The target was the probable GTP-binding protein EngB from the Parcubacteria group.

Target sequence: MQRNSKPKKKASRKLGLPPRTTKHFKPSTAAGVQVKFSRGINGTDSILLDPKPQIAFVGRSNVGKSSTINAILGAVVARTSSTPGKTQEINFFEVGGKGYFVDLPGYGYARMTDEAKDKIRKHIAWYITSGEAKPKMLVLILDARVGATEHDRELIGLARQEGHPLLIIANKIDKLSGNDRPKVMTKLVEEFPDADIIQFSASKKDNVTLVRKMLFGLLGIK

Starting nanobody, numbered sequentially along its chain: EVQLVESGGGLVQTGGSLRLSCTASGSISIFLYMGWYRQVPGTQYELVAGIFSKGNAIYEDSVKGRFTISRDNAKNTLYLQMNSLKPEDTGMYYCAGSTPNETGLSWGQGTQVTVSS

The two are predicted to dock like this:
């Protein structure tokens, strides 16, 4: 039987929220999957022939890429590195024996030479465009306070050109005021109409469970 | 502000089917994410299924293969097709969505689904 339908709307119901004290979500099924480092690569490698699906993460340095990966996995596996050598490789983390989180090096690190920045940019572009890697999803992490930079736009363009599915995570959304948040998010949606975009906070755990469910589903993890 | 209104709930026998609809007062194309959630009184809210603006869908494990979420931007409507219903699917079902305007979800008022043995 169709319930009488919809309770009449009231001004307090325009927010669309049940009372906060009754809003307890079922705990997420654990992000307690086994995660282990498989290898770092600098180019063509046999791991790219592995049929396990890949979720690749990219973003400018200091956007919280490592924090985002760790929050999604529920484990501390990706690290913000102050050591230049570790930020140069493409790191494969095997997740639940089912697939890979692929941590691409961060770009735009201010203390790097122009030559080192160029090498990192070309390394990321190679992963996206070489045809050797076939990610189920390319995840671009950006800082919502900054929005998309020119290099972010270049990577989005490459991903679109290559037909890679794209998710944009606007991280650090908790750092924006209620007035600024809609402006930033609306601009991102208008600028990138072909990408999925979601507001996110690794530190406050905003939308971590939704993103985890999406990405784990793409890897075949329950 | 966009408002969400659910319909299609009711009483159904085990093994039966229902289709829930969620209509928005404005365009659903503004939602970055929309989802169906359910609650049995006295319990926590549970994600049932969600869909992102480009069609990527997520499902709670207990409903995979039985439920299908979809959206129709032309009809301004989000759907949940529920097949092979079980008594444990009983609950109040809510439509919810995330827009650029806020990090939280905008919620509808809910529609009751009752699955009898």
């Amino acid at each position: 039987m169709q319930r009488n339908s919809k309770p009449k709307k009231k001004a307090s119901r325009k927010l669309g929220l049940p009372p906060r004290t009754t809003k307890h979500f079922k705990p997420s099924t654990a992000a307690g999957v086994q995660v282990k480092f498989s290898r770092g690569i600098n180019g063509t490698d046999s791991i790219l022939l592995d049929p396990k699906p890949q979720i690749a993460f990219v973003g400018r340095s200091n956007v919280g890429k490592s924090s985002t990966i760790n929050a999604i996995l529920g484990a501390v596996v990706a690290r913000t590195s102050s050591t230049p050598g570790k930020t140069q490789e493409i790191n494969f983390f095997e997740v639940g024996g089912k697939g890979y989180f692929v941590d691409l090096p961060g770009y735009g690190y201010a203390r790097m030479t122009d030559e080192a920045k160029d090498k990192i940019r070309k390394h990321i572009a190679w992963y996206i465009t070489s045809g050797e890697a076939k990610p189920k999803m390319l995840v671009l992490i950006l800082d919502a306070r900054v929005g998309a930079t020119e290099h972010d736009r270049e990577l989005i363009g490459l991903a679109r050109q290559e037909g890679h599915p794209l998710l944009i995570i606007a991280n650090k959304i908790d750092k924006l005021s209620g007035n600024d948040r809609p402006k930033v998010m609306t601009k991102l949606v208008e600028e990138f109409p072909d990408a999925d975009i979601i507001q996110f906070s690794a530190s406050k755990k905003d939308n971590v469970t939704l993103v985890r469910k999406m990405l784990f589903g793409l890897l075949g993890i329950k | 502000e966009v408002q969400l209104v659910e319909s299609g709930g009711g009483l159904v026998q085990t093994g039966g089917s229902l289709r829930l609809s969620c209509t928005a007062s404005g365009s659903i194309s503004i939602f970055l994410y929309m989802g169906w959630y359910r609650q049995v009184p006295g319990t926590q809210y549970e994600l049932v299924a969600g869909i992102f603006s480009k069609g990527n869908a997520i499902y709670e494990d207990s409903v995979k293969g039985r439920f299908t979420i979809s959206r129709d931007n032309a009809k301004n409507t989000l759907y949940l097709q529920m097949n092979s219903l079980k008594p444990e699917d009983t609950g109040m079902y809510y439509c919810a969505g995330s827009t650029p305007n806020e990090t939280g979800l905008s919620w509808g008022q809910g529609t009751q689904v009752t699955v009898s043995s």

All structures and effects on binding were predicted by computer, not measured.

The first variant changed isoleucine 58 to valine in the binder's CDR2, a large setback for predicted binding. Ile58 had rested against Leu210, Lys213 and Met214 on a target helix. Valine is only one carbon shorter, yet the variant could not be docked with confidence, suggesting that the extra reach mattered. Ile58 stayed.

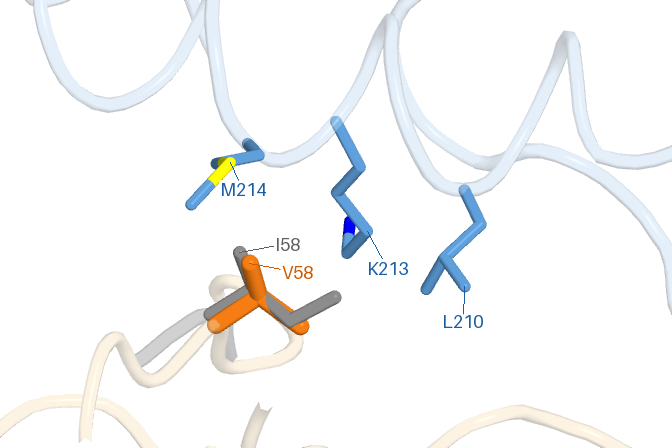
Isoleucine 58 to valine, with the old side chain in gray, the new one in orange, and target Leu210, Lys213 and Met214 in blue. Dashes in these pictures mark polar contacts in a single prediction; some don't hold up in repeat predictions, and the text doesn't count them.

When glutamate 102 to serine was introduced into CDR3, predicted binding declined sharply. Glu102 had only grazed the target's Arg181 and Gln199, and no reliable pose emerged without it. Attraction to the arginine may have helped, but such light contact hardly explained the loss. The glutamate was kept.

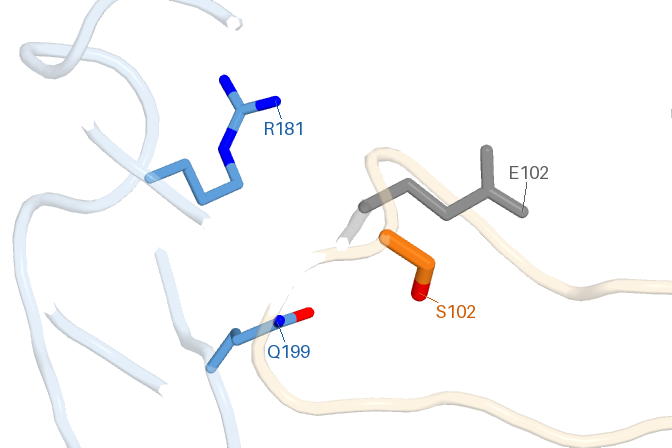
Glutamate 102 to serine, overlaid on the earlier pose near target Arg181 and Gln199.

The outcome of leucine 32 to phenylalanine, phenylalanine 52 to threonine, isoleucine 58 to serine and proline 100 to leucine, made together, was a large predicted loss. Leu32 in CDR1 had brushed the target, and Pro100 in CDR3 had lain against its Met185. Phe52 in CDR2 had covered target Asp196, Ile198 and Met214, while Ile58 met the helix. The variant had no dependable pose and was dropped. Shrinking the hydrophobic residues at 52 and 58 was a plausible cause, though no swap could be singled out.

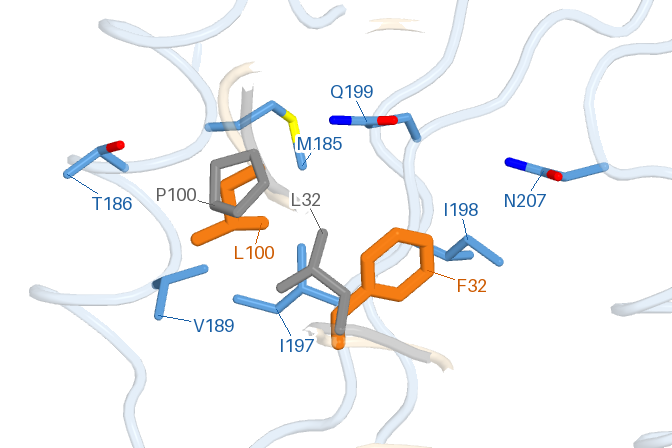
Proline 100 to leucine and leucine 32 to phenylalanine, overlaid on the earlier pose near target Met185, Val189, Ile197 and Ile198.

The next variant combined phenylalanine 52 to leucine, serine 98 to leucine, proline 100 to tyrosine and threonine 103 to valine. Predicted binding improved. Leu52 kept the phenylalanine's partners, and Tyr100 still met target Met185. In CDR3, Ser98 had scarcely reached target Gln199, whereas Leu98 packed against Ile198, Gln199 and Asn207. Thr103 had grazed Arg181, whereas Val103 pressed against Arg181 and Asp206 and made a backbone hydrogen bond to Asn207.

The binder shifted, parting its Asn56 from target Met214 and its Ile58 from Leu210. Fuller nonpolar packing by CDR3 may have outweighed these losses, but the credit belonged to the set. All four swaps entered the best design so far.

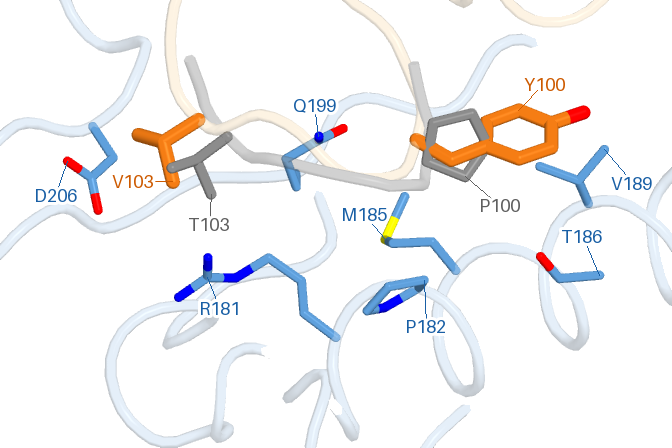
Proline 100 to tyrosine and threonine 103 to valine, with target Arg181, Met185, Gln199 and Asp206.

Serine 53 to alanine, in CDR2, was a predicted improvement. Ser53 had hydrogen-bonded to target Asp196 through both backbone and side chain, and alanine kept only the backbone bond. As the pose adjusted, binder Ile58 gained target Gly217, while binder Asn56 lost its bond to Asp196 and Trp107 left target Lys23. The hydroxyl seemed dispensable, perhaps because a polar group must give up bonds to water to make one across an interface. Ala53 was carried forward.

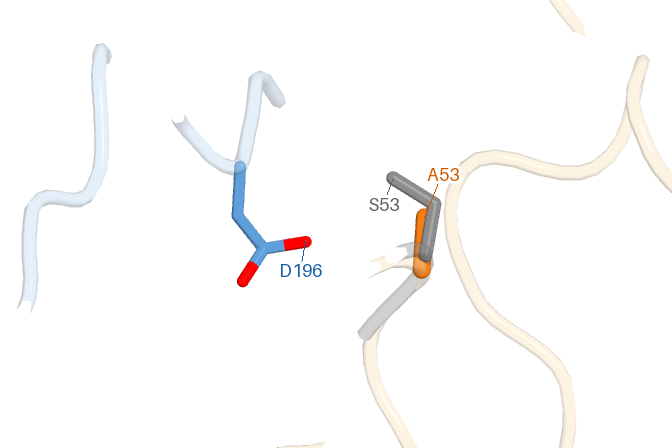
Serine 53 to alanine, beside target Asp196.

When glycine 104 to glutamate was introduced into CDR3, predicted binding fell steeply. Gly104 had made no consistent contact, and glutamate only skimmed the target's Ser5, Lys8 and Arg20. The binder moved, and its Ile58 lost Gly217. Glycine permits backbone shapes that other residues resist, so the loop may have needed that freedom. Gly104 remained.

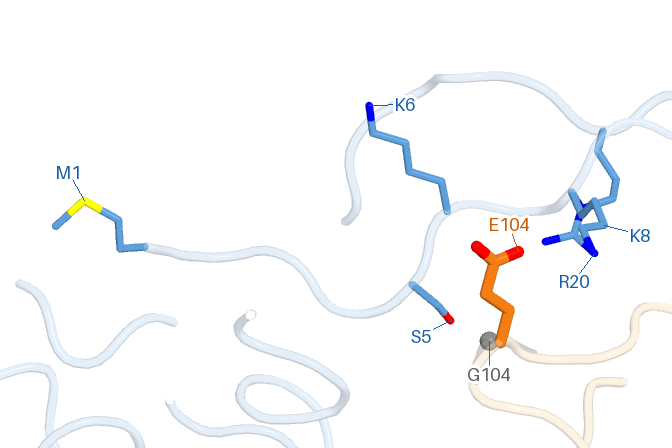
Glycine 104 to glutamate, with target Ser5, Lys8 and Arg20.

The outcome of asparagine 101 to serine, also in CDR3, was a loss in predicted binding. Serine packed against target Pro182, which asparagine had only brushed, but the pose changed and binder Ile58 again slipped off Gly217. The local gain may have cost a better fit elsewhere, and Asn101 was retained.

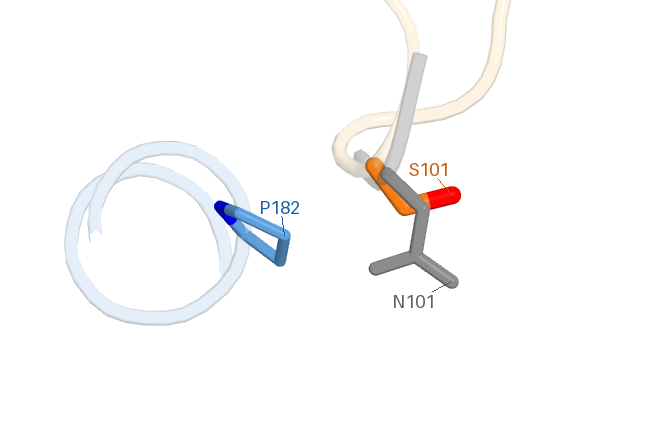
Asparagine 101 to serine, next to target Pro182.

Two CDR3 swaps were then made, leucine 98 to serine and leucine 105 to phenylalanine. Predicted binding declined greatly. Leu98 had lain against target Ile198 and Gln199, and Leu105 had grazed Gly16, but neither replacement held a steady contact. Binder Asn56 regained its bond to Asp196, while Tyr33 lost Met214, Ile58 lost Gly217 and Glu102 lost a backbone bond to Gln199. Removing Leu98's packing was a likely contributor, although the swaps were not separated. Both were discarded.

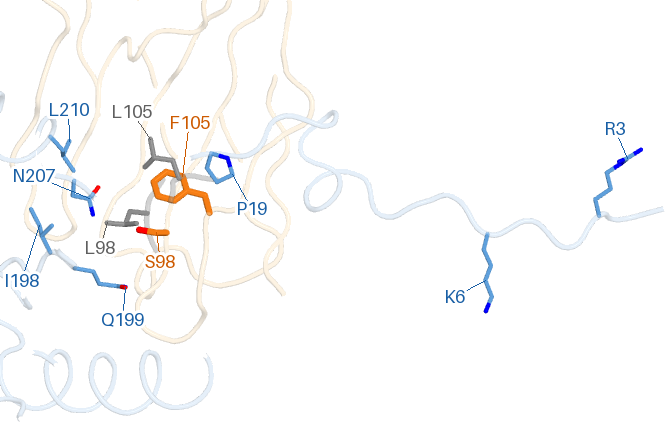
Leucine 105 to phenylalanine and leucine 98 to serine, with target Pro19, Ile198, Gln199 and Leu210.

Leucine 32 to alanine, in CDR1, brought a predicted improvement. Leu32 had packed on target Ile198, whereas alanine only lightly touched the strand from Asp196 to Ile198. The binder resettled, with its Leu98 trading Ile198 for Leu210 and its Tyr100 gaining Ile197 and a backbone hydrogen bond to Gln199. Leucine may have been too bulky to let CDR3 seat well. Ala32 joined the best design so far.

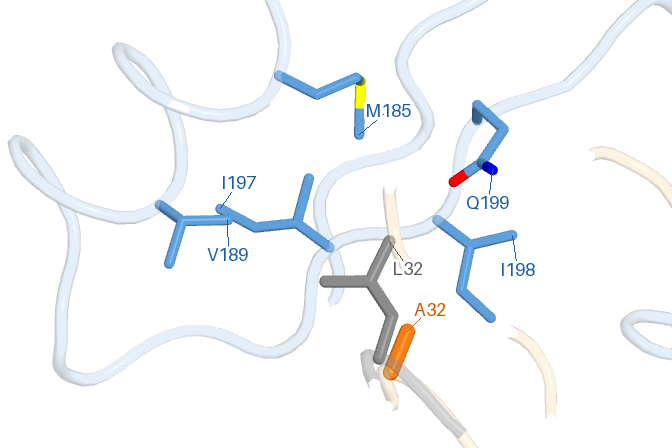
Leucine 32 to alanine, with target Ile197, Ile198 and Gln199.

When leucine 98 to lysine was introduced, predicted binding declined. Lysine kept leucine's packing against target Asn207 and Leu210 and added a hydrogen bond to Asn207. However, the binder's Thr99 and Glu102 lost their backbone bonds to target Gln199, with only Asn101 gaining one. This partly hydrophobic site probably suited a nonpolar side chain better than a charged one. Leu98 stayed.

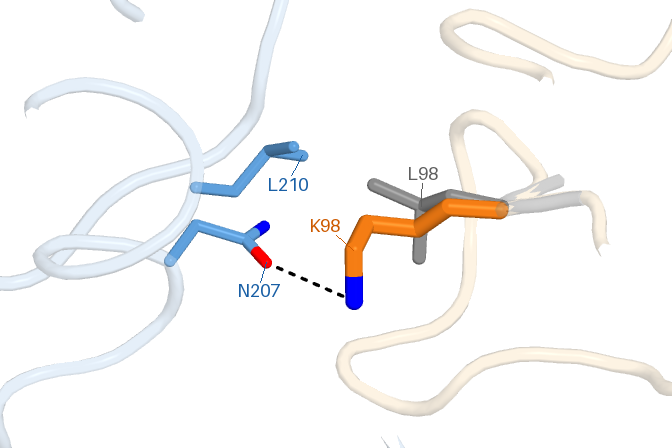
Leucine 98 to lysine, with the old binder overlaid on the new pose near target Asn207 and Leu210.

The outcome of tyrosine 33 to glycine, glycine 50 to alanine, leucine 52 to isoleucine and threonine 99 to valine was a large predicted loss. Tyr33 in CDR1 had covered target Leu210 and Met214, Gly50 had grazed Met214, Leu52 had packed on Asp196 and Met214, and Thr99 had bonded to Gln199 through its backbone. No trustworthy pose remained. Deleting the aromatic ring was the most drastic change, but this variant could not assign blame, and none of its swaps was kept.

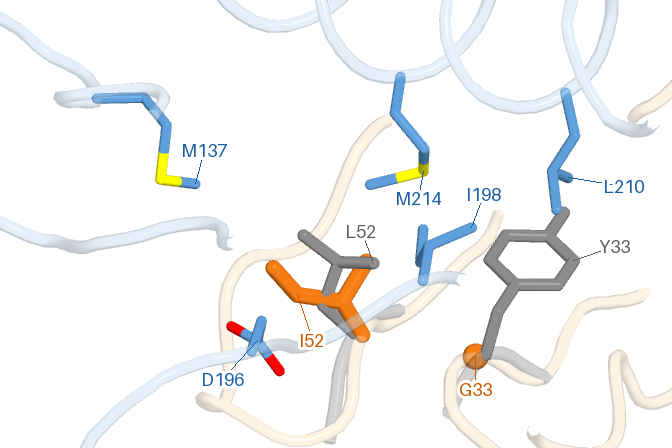
Leucine 52 to isoleucine and tyrosine 33 to glycine, overlaid on the earlier pose near target Asp196, Leu210 and Met214.

A single swap followed, tyrosine 33 to serine, and predicted binding dropped sharply. Serine offers a hydroxyl but no ring to lay over target Leu210 and Met214, and the variant could not be placed reliably. Together with the glycine variant, this suggested that the position needed a broad packing surface. Tyr33 was preserved.

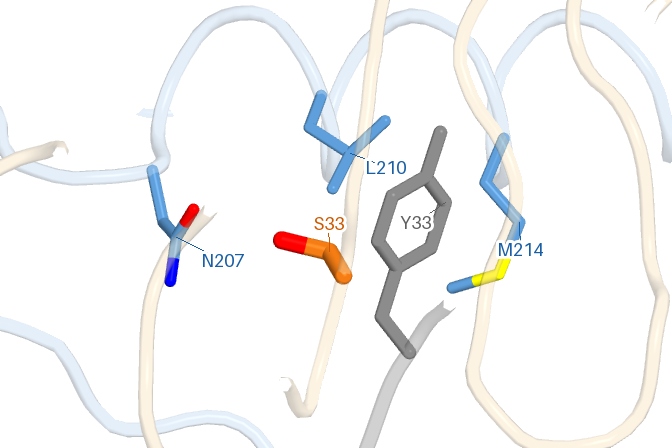
Tyrosine 33 to serine, with target Asn207, Leu210 and Met214.

Glycine 50 to tryptophan, in CDR2, was a large setback for predicted binding. Glycine had hardly reached target Met214, whereas tryptophan packed on both Lys213 and Met214. The binder was displaced, however, and its Asn56 lost target Met137. There may have been little room for a side chain here, so Gly50 remained.

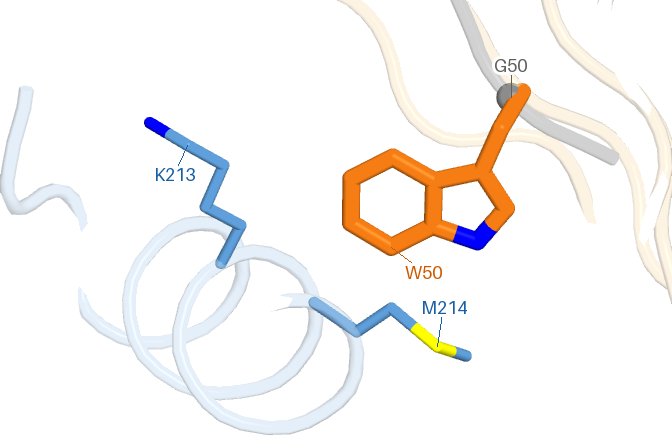
Glycine 50 to tryptophan, with the old binder overlaid on the new pose near target Lys213 and Met214.

When alanine 32 to valine and asparagine 56 to threonine were introduced together, predicted binding improved. Val32 packed against target Asp196, Ile197 and Ile198, which alanine had merely brushed. Thr56 in CDR2 kept asparagine's contact with Met137 and added Leu218. Binder Leu98 regained Ile198 and Val103 met Gln199, though Tyr100 left Ile197. Asn101 gained a backbone bond to Gln199 as Thr99 and Glu102 lost theirs. Both compact, branched side chains plausibly filled small hydrophobic gaps, but their shares were unknown. The pair was carried forward.

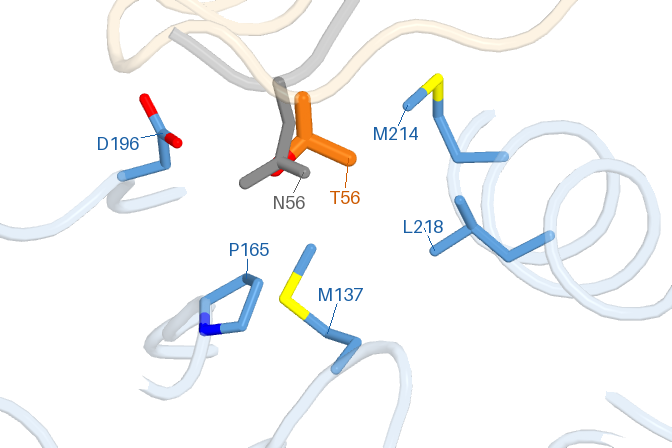
Asparagine 56 to threonine, with target Met137, Met214 and Leu218.

The outcome of glycine 104 to valine was a predicted loss. By now Gly104 made a backbone hydrogen bond to target Asn207, whereas valine made no lasting contact. In the shifted pose, binder Trp107 gained target Leu17, but Leu98 lost Ile198. As with glutamate, a side chain here may have distorted the loop, and glycine was kept.

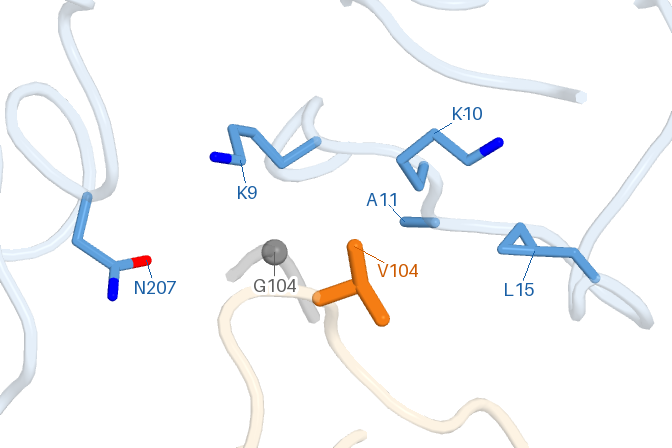
Glycine 104 to valine, with target Lys10, Leu15 and Asn207.

The best design overall carried the new residues Val32, Leu52, Ala53, Thr56, Leu98, Tyr100 and Val103. It had a confidently modelled interface and was predicted to bind far better than the starting nanobody.

Final sequence: EVQLVESGGGLVQTGGSLRLSCTASGSISIFVYMGWYRQVPGTQYELVAGILAKGTAIYEDSVKGRFTISRDNAKNTLYLQMNSLKPEDTGMYYCAGLTYNEVGLSWGQGTQVTVSS

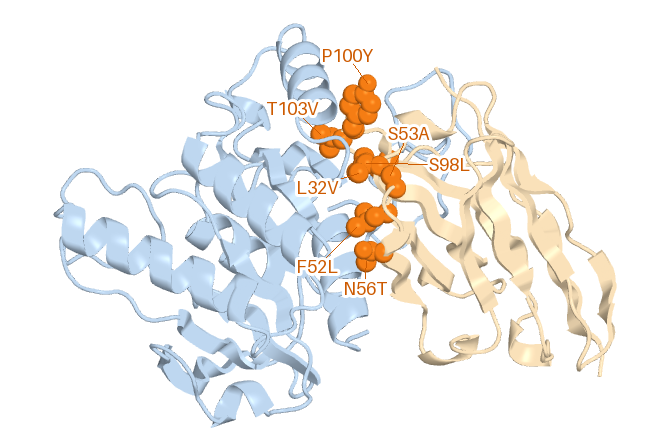
The final complex, with the target in pale blue, the binder in pale orange and the changed side chains as orange spheres.

For this target, the predictions favored hydrophobic cover on the helix from Leu210 to Leu218. The binder supplied it with an aromatic ring at 33, leucines at 52 and 98, a full-length isoleucine at 58 and a compact threonine at 56. Along the target's Asp196 to Gln199, they favored small nonpolar residues at binder positions 32 and 53, with backbone hydrogen bonds from Ala53 and Lys54 to Asp196 and from Tyr100 and Asn101 to Gln199. Binder Tyr100 also covered target Met185 and Val189, and Val103 met Gln199 and Asp206, though neither was tested alone.

The predictions argued against shrinking binder Tyr33 or Ile58, making position 98 polar or charged, replacing Asn101 or Glu102 with serine, adding bulk at Gly50, and giving Gly104 a side chain. A new contact or hydrogen bond was not enough by itself, since several variants gained one and still lost predicted binding.